Editing a minibinder against a bacterial Rrf2 family regulator

The binder covers a mostly helical surface of its target, a bacterial Rrf2 family transcriptional regulator. Along one helical stretch, acidic side chains alternate with small hydrophobic patches, and a nearby loop carries both charges.

Target sequence: MSASSKLSNSVKALCFLAKHHPVPQNSACISMDTGINASKLRRHLSALAKAGILRTIQGAAGGFVLKKAPEDIHLQEIYCALEDRKAFHLDITTNPDNTVEETTIVNNYFLDLFTEIQVEIEDKMRTIKLSHIINHISDNKGV

Starting binder, 72 residues: MSEERRFKVIDVLLDRVRDELDEKYGVTSEEIEKLAKKVAKSKGFKIQEIRNAVLNGGDDELYERMVKLLRQ

The predicted pose of the binder on its target:
Amino acid sequence: MSASSKLSNSVKALCFLAKHHPVPQNSACISMDTGINASKLRRHLSALAKAGILRTIQGAAGGFVLKKAPEDIHLQEIYCALEDRKAFHLDITTNPDNTVEETTIVNNYFLDLFTEIQVEIEDKMRTIKLSHIINHISDNKGV
Amino acid sequence: MSEERRFKVIDVLLDRVRDELDEKYGVTSEEIEKLAKKVAKSKGFKIQEIRNAVLNGGDDELYERMVKLLRQ
């Protein structure tokens, strides 16, 4: 599964939760409204709760609620909660027999390069708030 | 390199070894950002030694120093 699928689905779930705030919503309700697979959704909601974006409410009327306002939720923290934060895969060979200096230099070079790229991607995501996405949806309804 | 940029680089690097930090040193995924902030502020850590740990699969002395810092 691509990183963008997890992110976009989680944003859909968060928008639903924001719409119904402060009423808790269980995963079944969110799944029904968003069309997201229930098993996949539960994993995303759990990860978002661990990251401090959601909190869980126990009991029959329980579920998930936003832990902070949509203007205080940036896309980078949603991304970090769900993804392994690797825009580019890095296959660093850890074979004990591979000790050639040139391979080590190349691995270091690409680790440094992909780290810098990752920071830039995440910096862009820090400028994007959930409230911006919610407002974009509201602005484009009935068009 | 600014302290803010240093933090972001360290945060991304430590995320690459999150399973090892959790399994061997008890640093949960939720604690990685806090650890990265503390390491970035400390003069006792070079980014190169963190990169080396990521590349070579661990560095017990480095991670133990990090855990000590996290738990202060």

Structures and binding outcomes here all come from computation, not experiment. Each round edits the incumbent, the best design so far, and is compared with it.

Round 1 is V9K+R51K. Binder Val9, in helix 1, only grazes target Thr115, Glu116 and Val119; Arg51, in helix 3, rests on target Leu111 and pairs with Asp112. In this binder, the edits boost predicted binding and are carried forward. Lys51 keeps the arginine's contacts, while Lys9 forms salt bridges with Asp112 and Glu116 and lies against Thr115. Fuller contact at position 9 may help, though neither edit is tested alone.

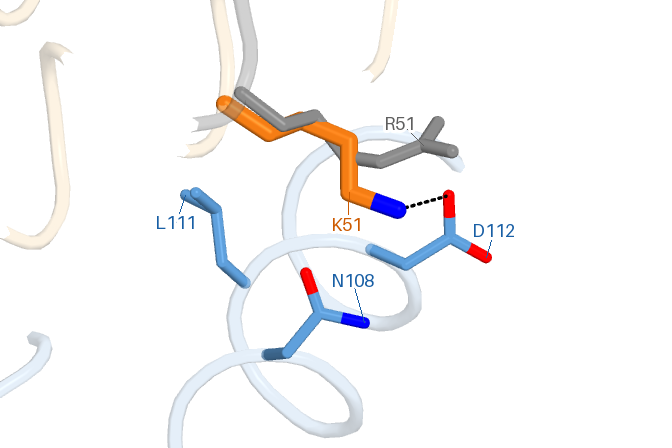
R51K near target Asn108, Leu111 and Asp112, with the old side chain gray, the new one orange and target residues blue. The close-ups each come from a single predicted structure, whose polar contacts are dashed; only those that persist from model to model count as bonds in the text.

Round 2 is D11L+S29T. Binder Asp11, in helix 1, pairs with Arg85 in the target's loop; Ser29, in helix 2, has no steady contact. The modelled grip loosens. Leu11 leans on Arg85 but cannot complement its charge, a plausible cost. Thr29 stays clear of the target.

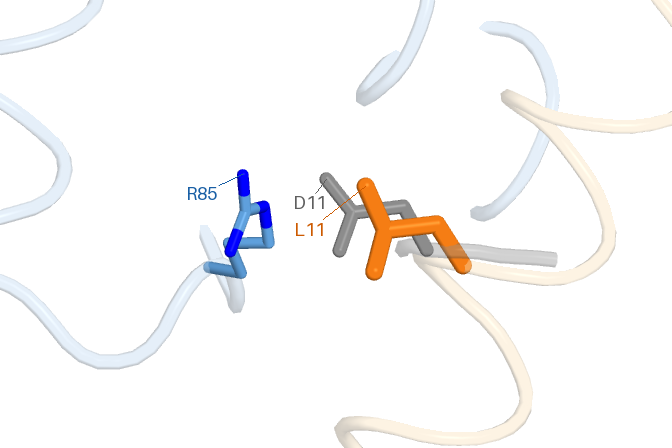
D11L beside target Arg85.

Round 3 is V17F+E30Q. Binder Val17, in helix 1, makes no lasting contact, and Glu30, in helix 2, forms a salt bridge with target Lys50. The predicted effect on binding is favorable, and this design becomes the incumbent. Gln30 hydrogen-bonds to the Lys50 backbone, Phe17 stays off the target, and binder Asp15 gains a salt bridge with Arg85. Either new bond could contribute, as could an indirect effect of Phe17.

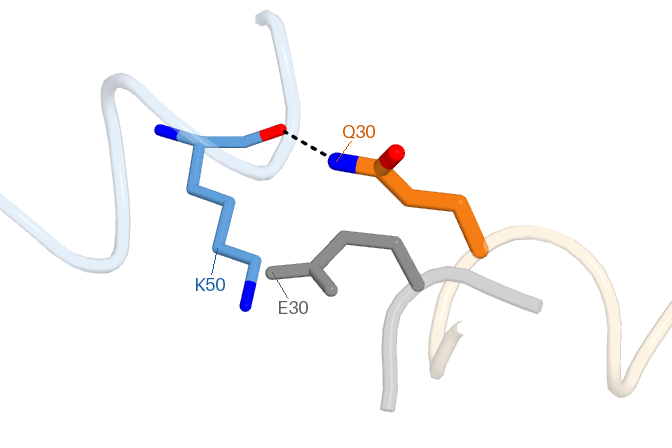
E30Q beside target Lys50.

Round 4 is Q30E+K51E. Binder Gln30 holds the target's Lys50 backbone, and Lys51 meets Leu111 and Asp112. The edits reduce predicted binding. Glu30 scarcely reaches Lys50, and Glu51 puts a negative charge beside Asp112. Repulsion there and the lost hydrogen bond are both likely costs.

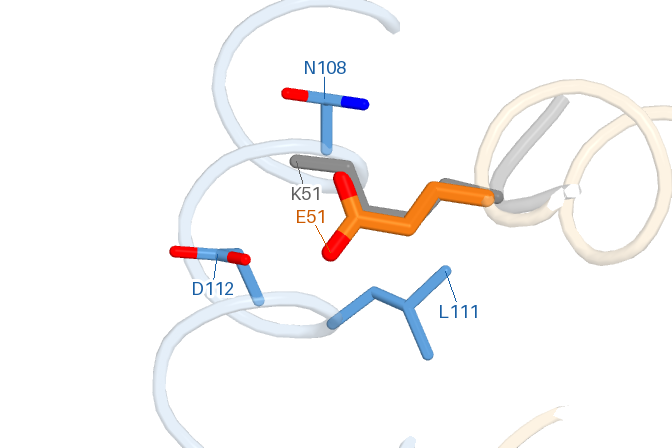
K51E near target Asn108, Leu111 and Asp112.

Round 5 alters the binder by R5Y+L55I. Arg5, in helix 1, pairs with target Glu116; Leu55, in helix 3, nestles among target Ile92, Asn107, Asn108 and Leu111. The grip is predicted to weaken. Ile55 keeps all four neighbors, but Tyr5 trades the salt bridge for contact with Val119, perhaps a poor exchange on this acidic helix.

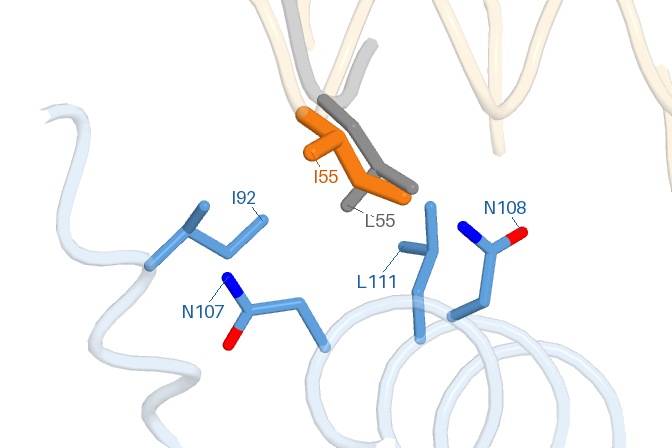
L55I among target Ile92, Asn107, Asn108 and Leu111.

Round 6 is K8Y+K51N. Binder Lys8, in helix 1, lies across target Val119, Asp123 and Arg126, pairing with Asp123; Lys51 pairs with target Asp112. The computed effect on binding is strongly unfavorable. Tyr8 retains Val119 and Arg126, and Asn51 only Leu111. Losing both salt bridges probably outweighs any relief from removing a positive charge near Arg126.

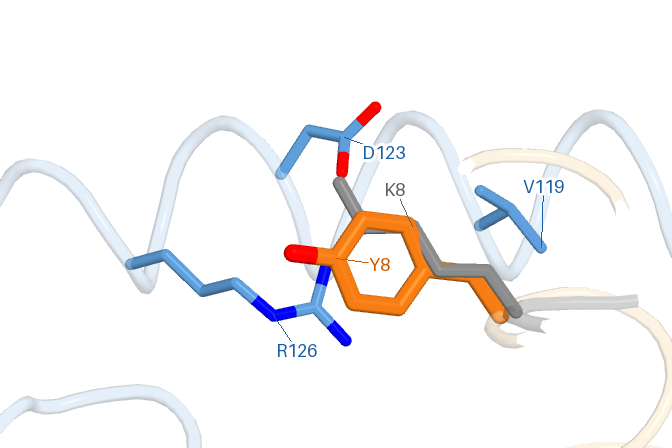
K8Y against target Val119, Asp123 and Arg126.

Round 7 is R5Y+L55F, replacing the binder's partner for target Glu116 and the leucine in the Ile92–Leu111 patch. Predicted binding falls sharply. Tyr5 again moves to Val119, Phe55 touches the same four residues as leucine, and binder Asp15 loses its bridge to Arg85. Only position 55 differs from round 5, so phenylalanine appears less suitable than isoleucine, possibly because of its bulk.

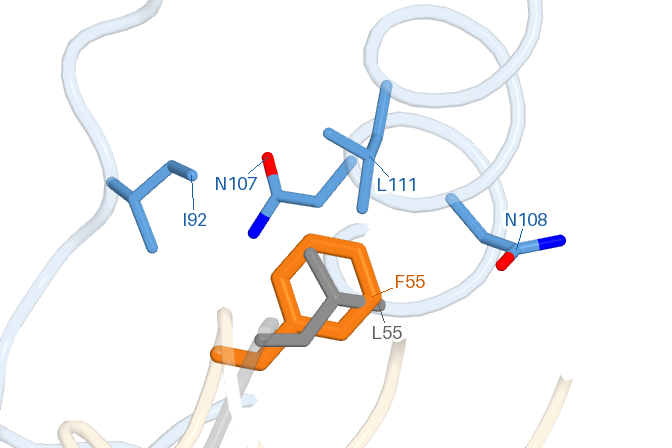
L55F among target Ile92, Asn107, Asn108 and Leu111.

Round 8 alters the binder by K9E+D15W. Lys9 bridges target Asp112 and Glu116, and Asp15, in helix 1, pairs with target Arg85. The modelled grip stays about as it was, and the incumbent stands. Glu9 still touches Thr115 but sits near the like-charged Glu116. Trp15 spreads over Asp84 and Arg85 and hydrogen-bonds to the Glu83 backbone. These loop contacts may offset the lost charge pairs, or those pairs may matter little.

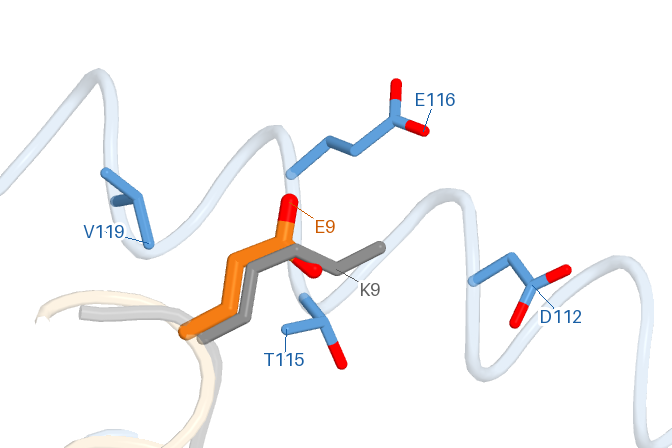
K9E near target Asp112, Thr115, Glu116 and Val119.

Round 9 is R5Y+D15R. Binder Arg5 and Asp15 pair with target Glu116 and Arg85, respectively. The predicted effect on binding is unfavorable. Tyr5 settles on Val119, Arg15 turns to Glu122, and binder Asp11 also lets go of Arg85. One new salt bridge seemingly fails to repay those lost.

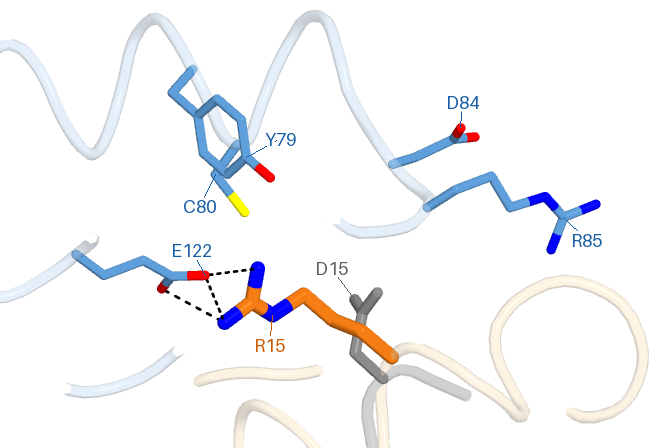
D15R near target Tyr79, Cys80, Asp84, Arg85 and Glu122.

Round 10 is D11Y+R16Y. Binder Asp11 pairs with target Arg85, while Arg16, in helix 1, lies against the like-charged target Lys86. The edits lower predicted binding. Tyr11 contacts Cys80 and Arg85, with a backbone hydrogen bond to the latter, and Tyr16 touches Lys86 and Leu111. Despite the added packing, losing the Asp11 charge pair and binder Gln30's hydrogen bond may decide the result.

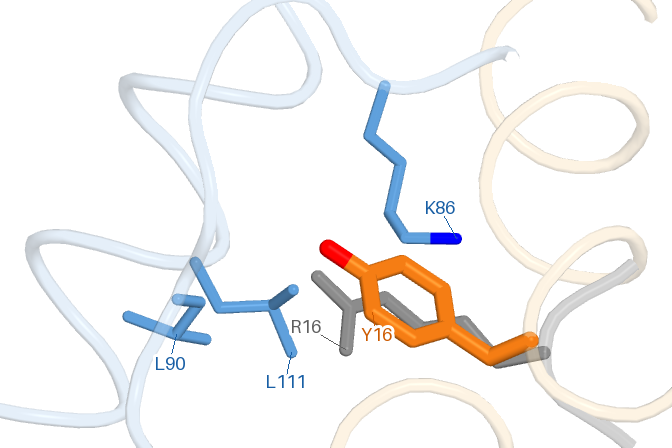
R16Y near target Lys86, Leu90 and Leu111.

Round 11 alters the binder by R5E+D15R, again at the partners of target Glu116 and Arg85. The computed grip slackens. Glu5 finds no steady contact, and Arg15 reaches Cys80 and Glu122. Binder Lys9 loses its bridge to Asp112, and Asp11 its bridge to Arg85. As in round 9, weaker charge matching is a reasonable explanation.

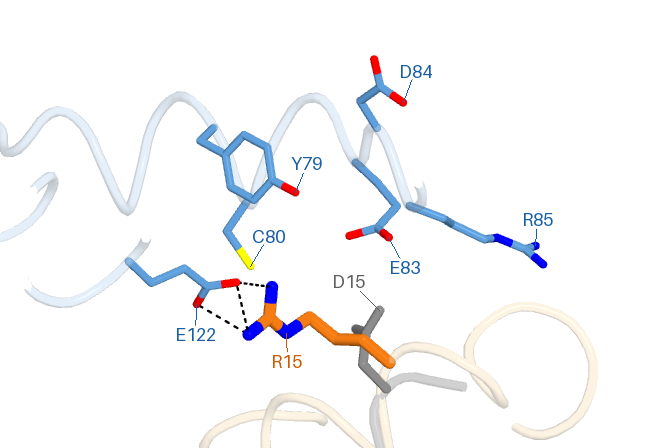
D15R near target Tyr79, Cys80, Glu83, Asp84, Arg85 and Glu122.

Round 12 is D11H+E20P. Binder Asp11 pairs with target Arg85; Glu20, in helix 1, has no regular partner. The expected effect on binding is unfavorable. His11 hydrogen-bonds to Arg85, binder Arg18 gains a salt bridge with target Glu83, and Pro20 stays off the target. Histidine lacks the negative charge, and proline may strain the helix; either could be responsible.

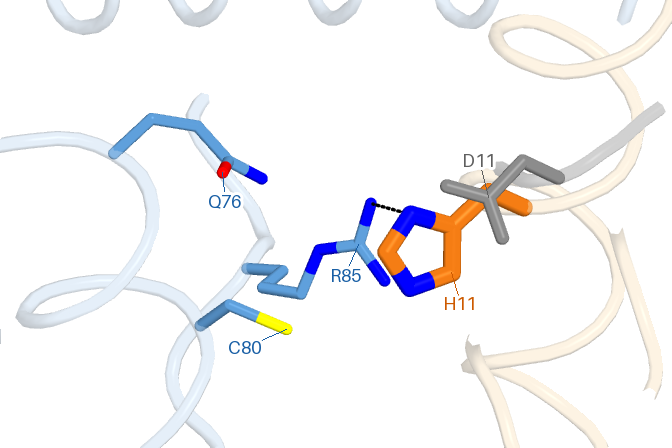
D11H near target Gln76, Cys80 and Arg85.

Round 13 is K9Y+V54M. Binder Lys9 engages target Asp112, Thr115 and Glu116, and Val54, in helix 3, rests on target Leu111. The edits leave predicted binding essentially unchanged and are not kept. Tyr9 hydrogen-bonds to Asp112 and lies on Thr115 and Glu116, while Met54 merely brushes Ile92. Position 9 apparently can work without a positive charge.

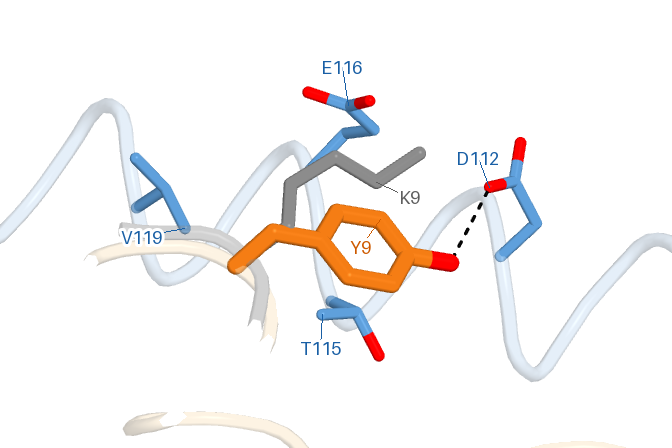
K9Y near target Asp112, Thr115, Glu116 and Val119.

Round 14 alters the binder by D11N+L13V. Asp11 pairs with target Arg85, and Leu13, in helix 1, covers target Leu111 and Thr115. The predicted grip loosens greatly. Asn11 offers Arg85 only a hydrogen bond, and the shorter Val13 no longer reaches Leu111. Binder Lys9 and Gln30 also lose contacts, suggesting that the disturbance spreads across the interface.

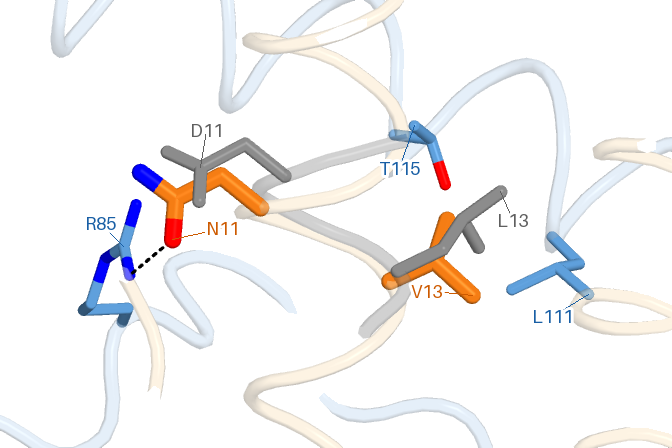
L13V and D11N near target Arg85, Leu111 and Thr115.

Round 15 is K8Y+Q30H. Binder Lys8 pairs with target Asp123, and Gln30 bonds to the target's Lys50 backbone. The modelled effect on binding is heavily unfavorable. Tyr8 keeps Val119 and Arg126 but loses Asp123, and His30 hardly meets Lys50. The echo of round 6 points toward the Lys8 salt bridge, although K8Y never appears alone.

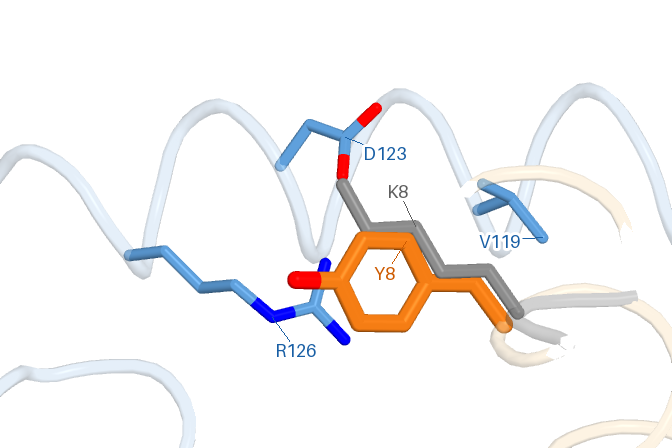
K8Y beside target Val119, Asp123 and Arg126.

Round 16 is K8I+D11E, at the binder residues that pair with target Asp123 and Arg85. The edits greatly reduce predicted binding. The variant has no reliable placement on the target, so its contacts cannot be read. Isoleucine cannot pair with Asp123, which fits the earlier results at position 8, but the longer Glu11 may also contribute.

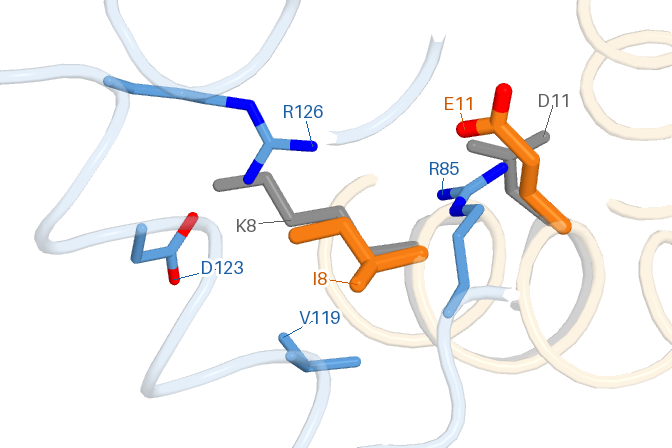
K8I and D11E laid onto the earlier design's pose, near target Arg85, Val119, Asp123 and Arg126.

Round 17 alters the binder by Q48E+L55V. Gln48, in helix 3, hydrogen-bonds to target Asn108, and Leu55 sits in the adjoining Ile92–Leu111 patch. The grip is expected to loosen. Glu48 has no stable contact, and Val55 keeps Ile92, Asn107 and Asn108 but falls short of Leu111. Both losses plausibly count.

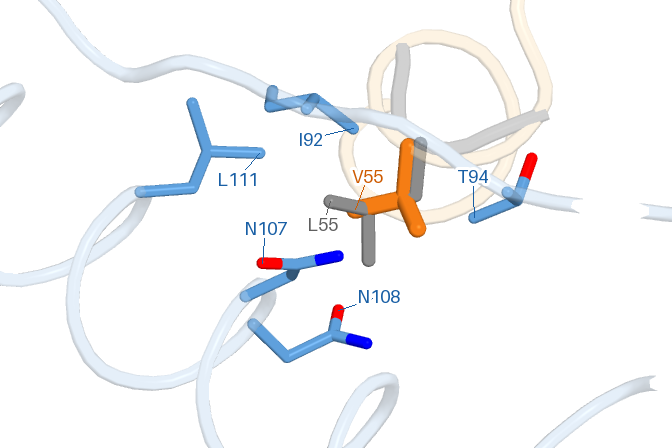
L55V near target Ile92, Thr94, Asn107, Asn108 and Leu111.

Round 18 is V12Q+D15H. Binder Val12, in helix 1, sits against target Thr115 and Gln118, and Asp15 pairs with target Arg85. The predicted effect on binding is markedly unfavorable. Gln12 keeps both neighbors and adds a hydrogen bond to Glu122, while His15 hydrogen-bonds to Arg85. The contacts do not explain so large a drop, though a bigger polar side chain may fit poorly at position 12.

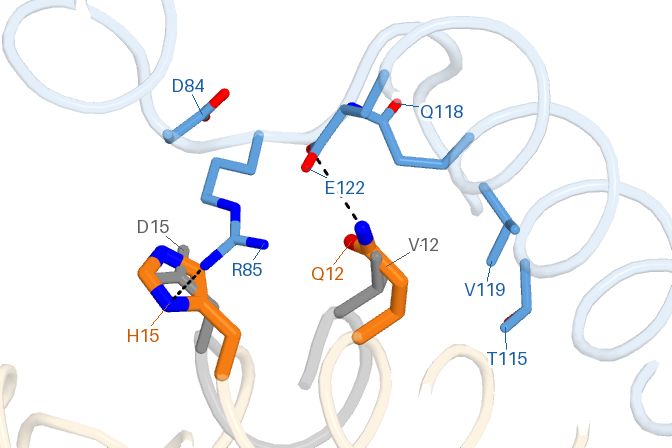
V12Q and D15H near target Asp84, Arg85, Thr115, Gln118, Val119 and Glu122.

The best design overall is the incumbent from round 3, carrying V9K+V17F+E30Q+R51K. It has a confidently modelled interface and is predicted to bind far better than the starting binder.

Final sequence: MSEERRFKKIDVLLDRFRDELDEKYGVTSQEIEKLAKKVAKSKGFKIQEIKNAVLNGGDDELYERMVKLLRQ

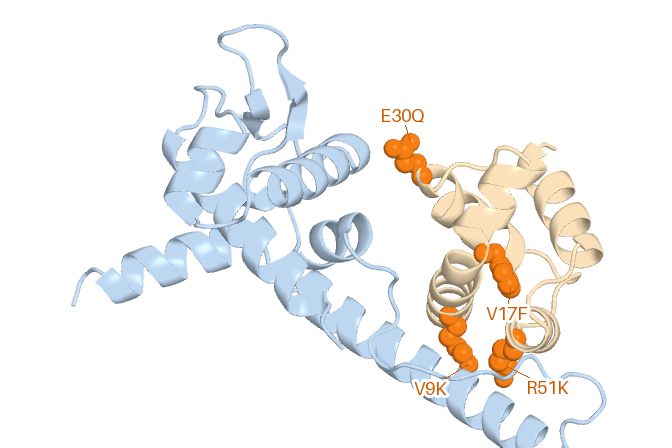
The whole final complex, with the target pale blue, the binder pale orange and side chains that differ from the start as orange spheres.

The predictions favor a binder that matches the target's charges around a compact hydrophobic center, with the caution that every edit was tested in a pair. Facing the acidic helix, they favor binder Lys8 for target Asp123, Arg5 for Glu116 and Lys51 for Asp112; every variant replacing Lys8 suffers a large predicted loss. Lysine suits position 9, but that site seems more tolerant. Facing target Arg85, they favor Asp11, with Asp15 alongside, although tryptophan may be acceptable at 15.

At the center, the predictions favor binder Leu13 and Leu55 reaching target Leu111, Val54 beside them, and a small nonpolar Val12 against Thr115 and Gln118. At the edges, Gln30 and Gln48 supply hydrogen bonds to the target's Lys50 backbone and Asn108. The changes to avoid are removing the positive charges at 5, 8 or 51, neutralizing Asp11, putting arginine at 15, shortening either leucine and placing phenylalanine at 55.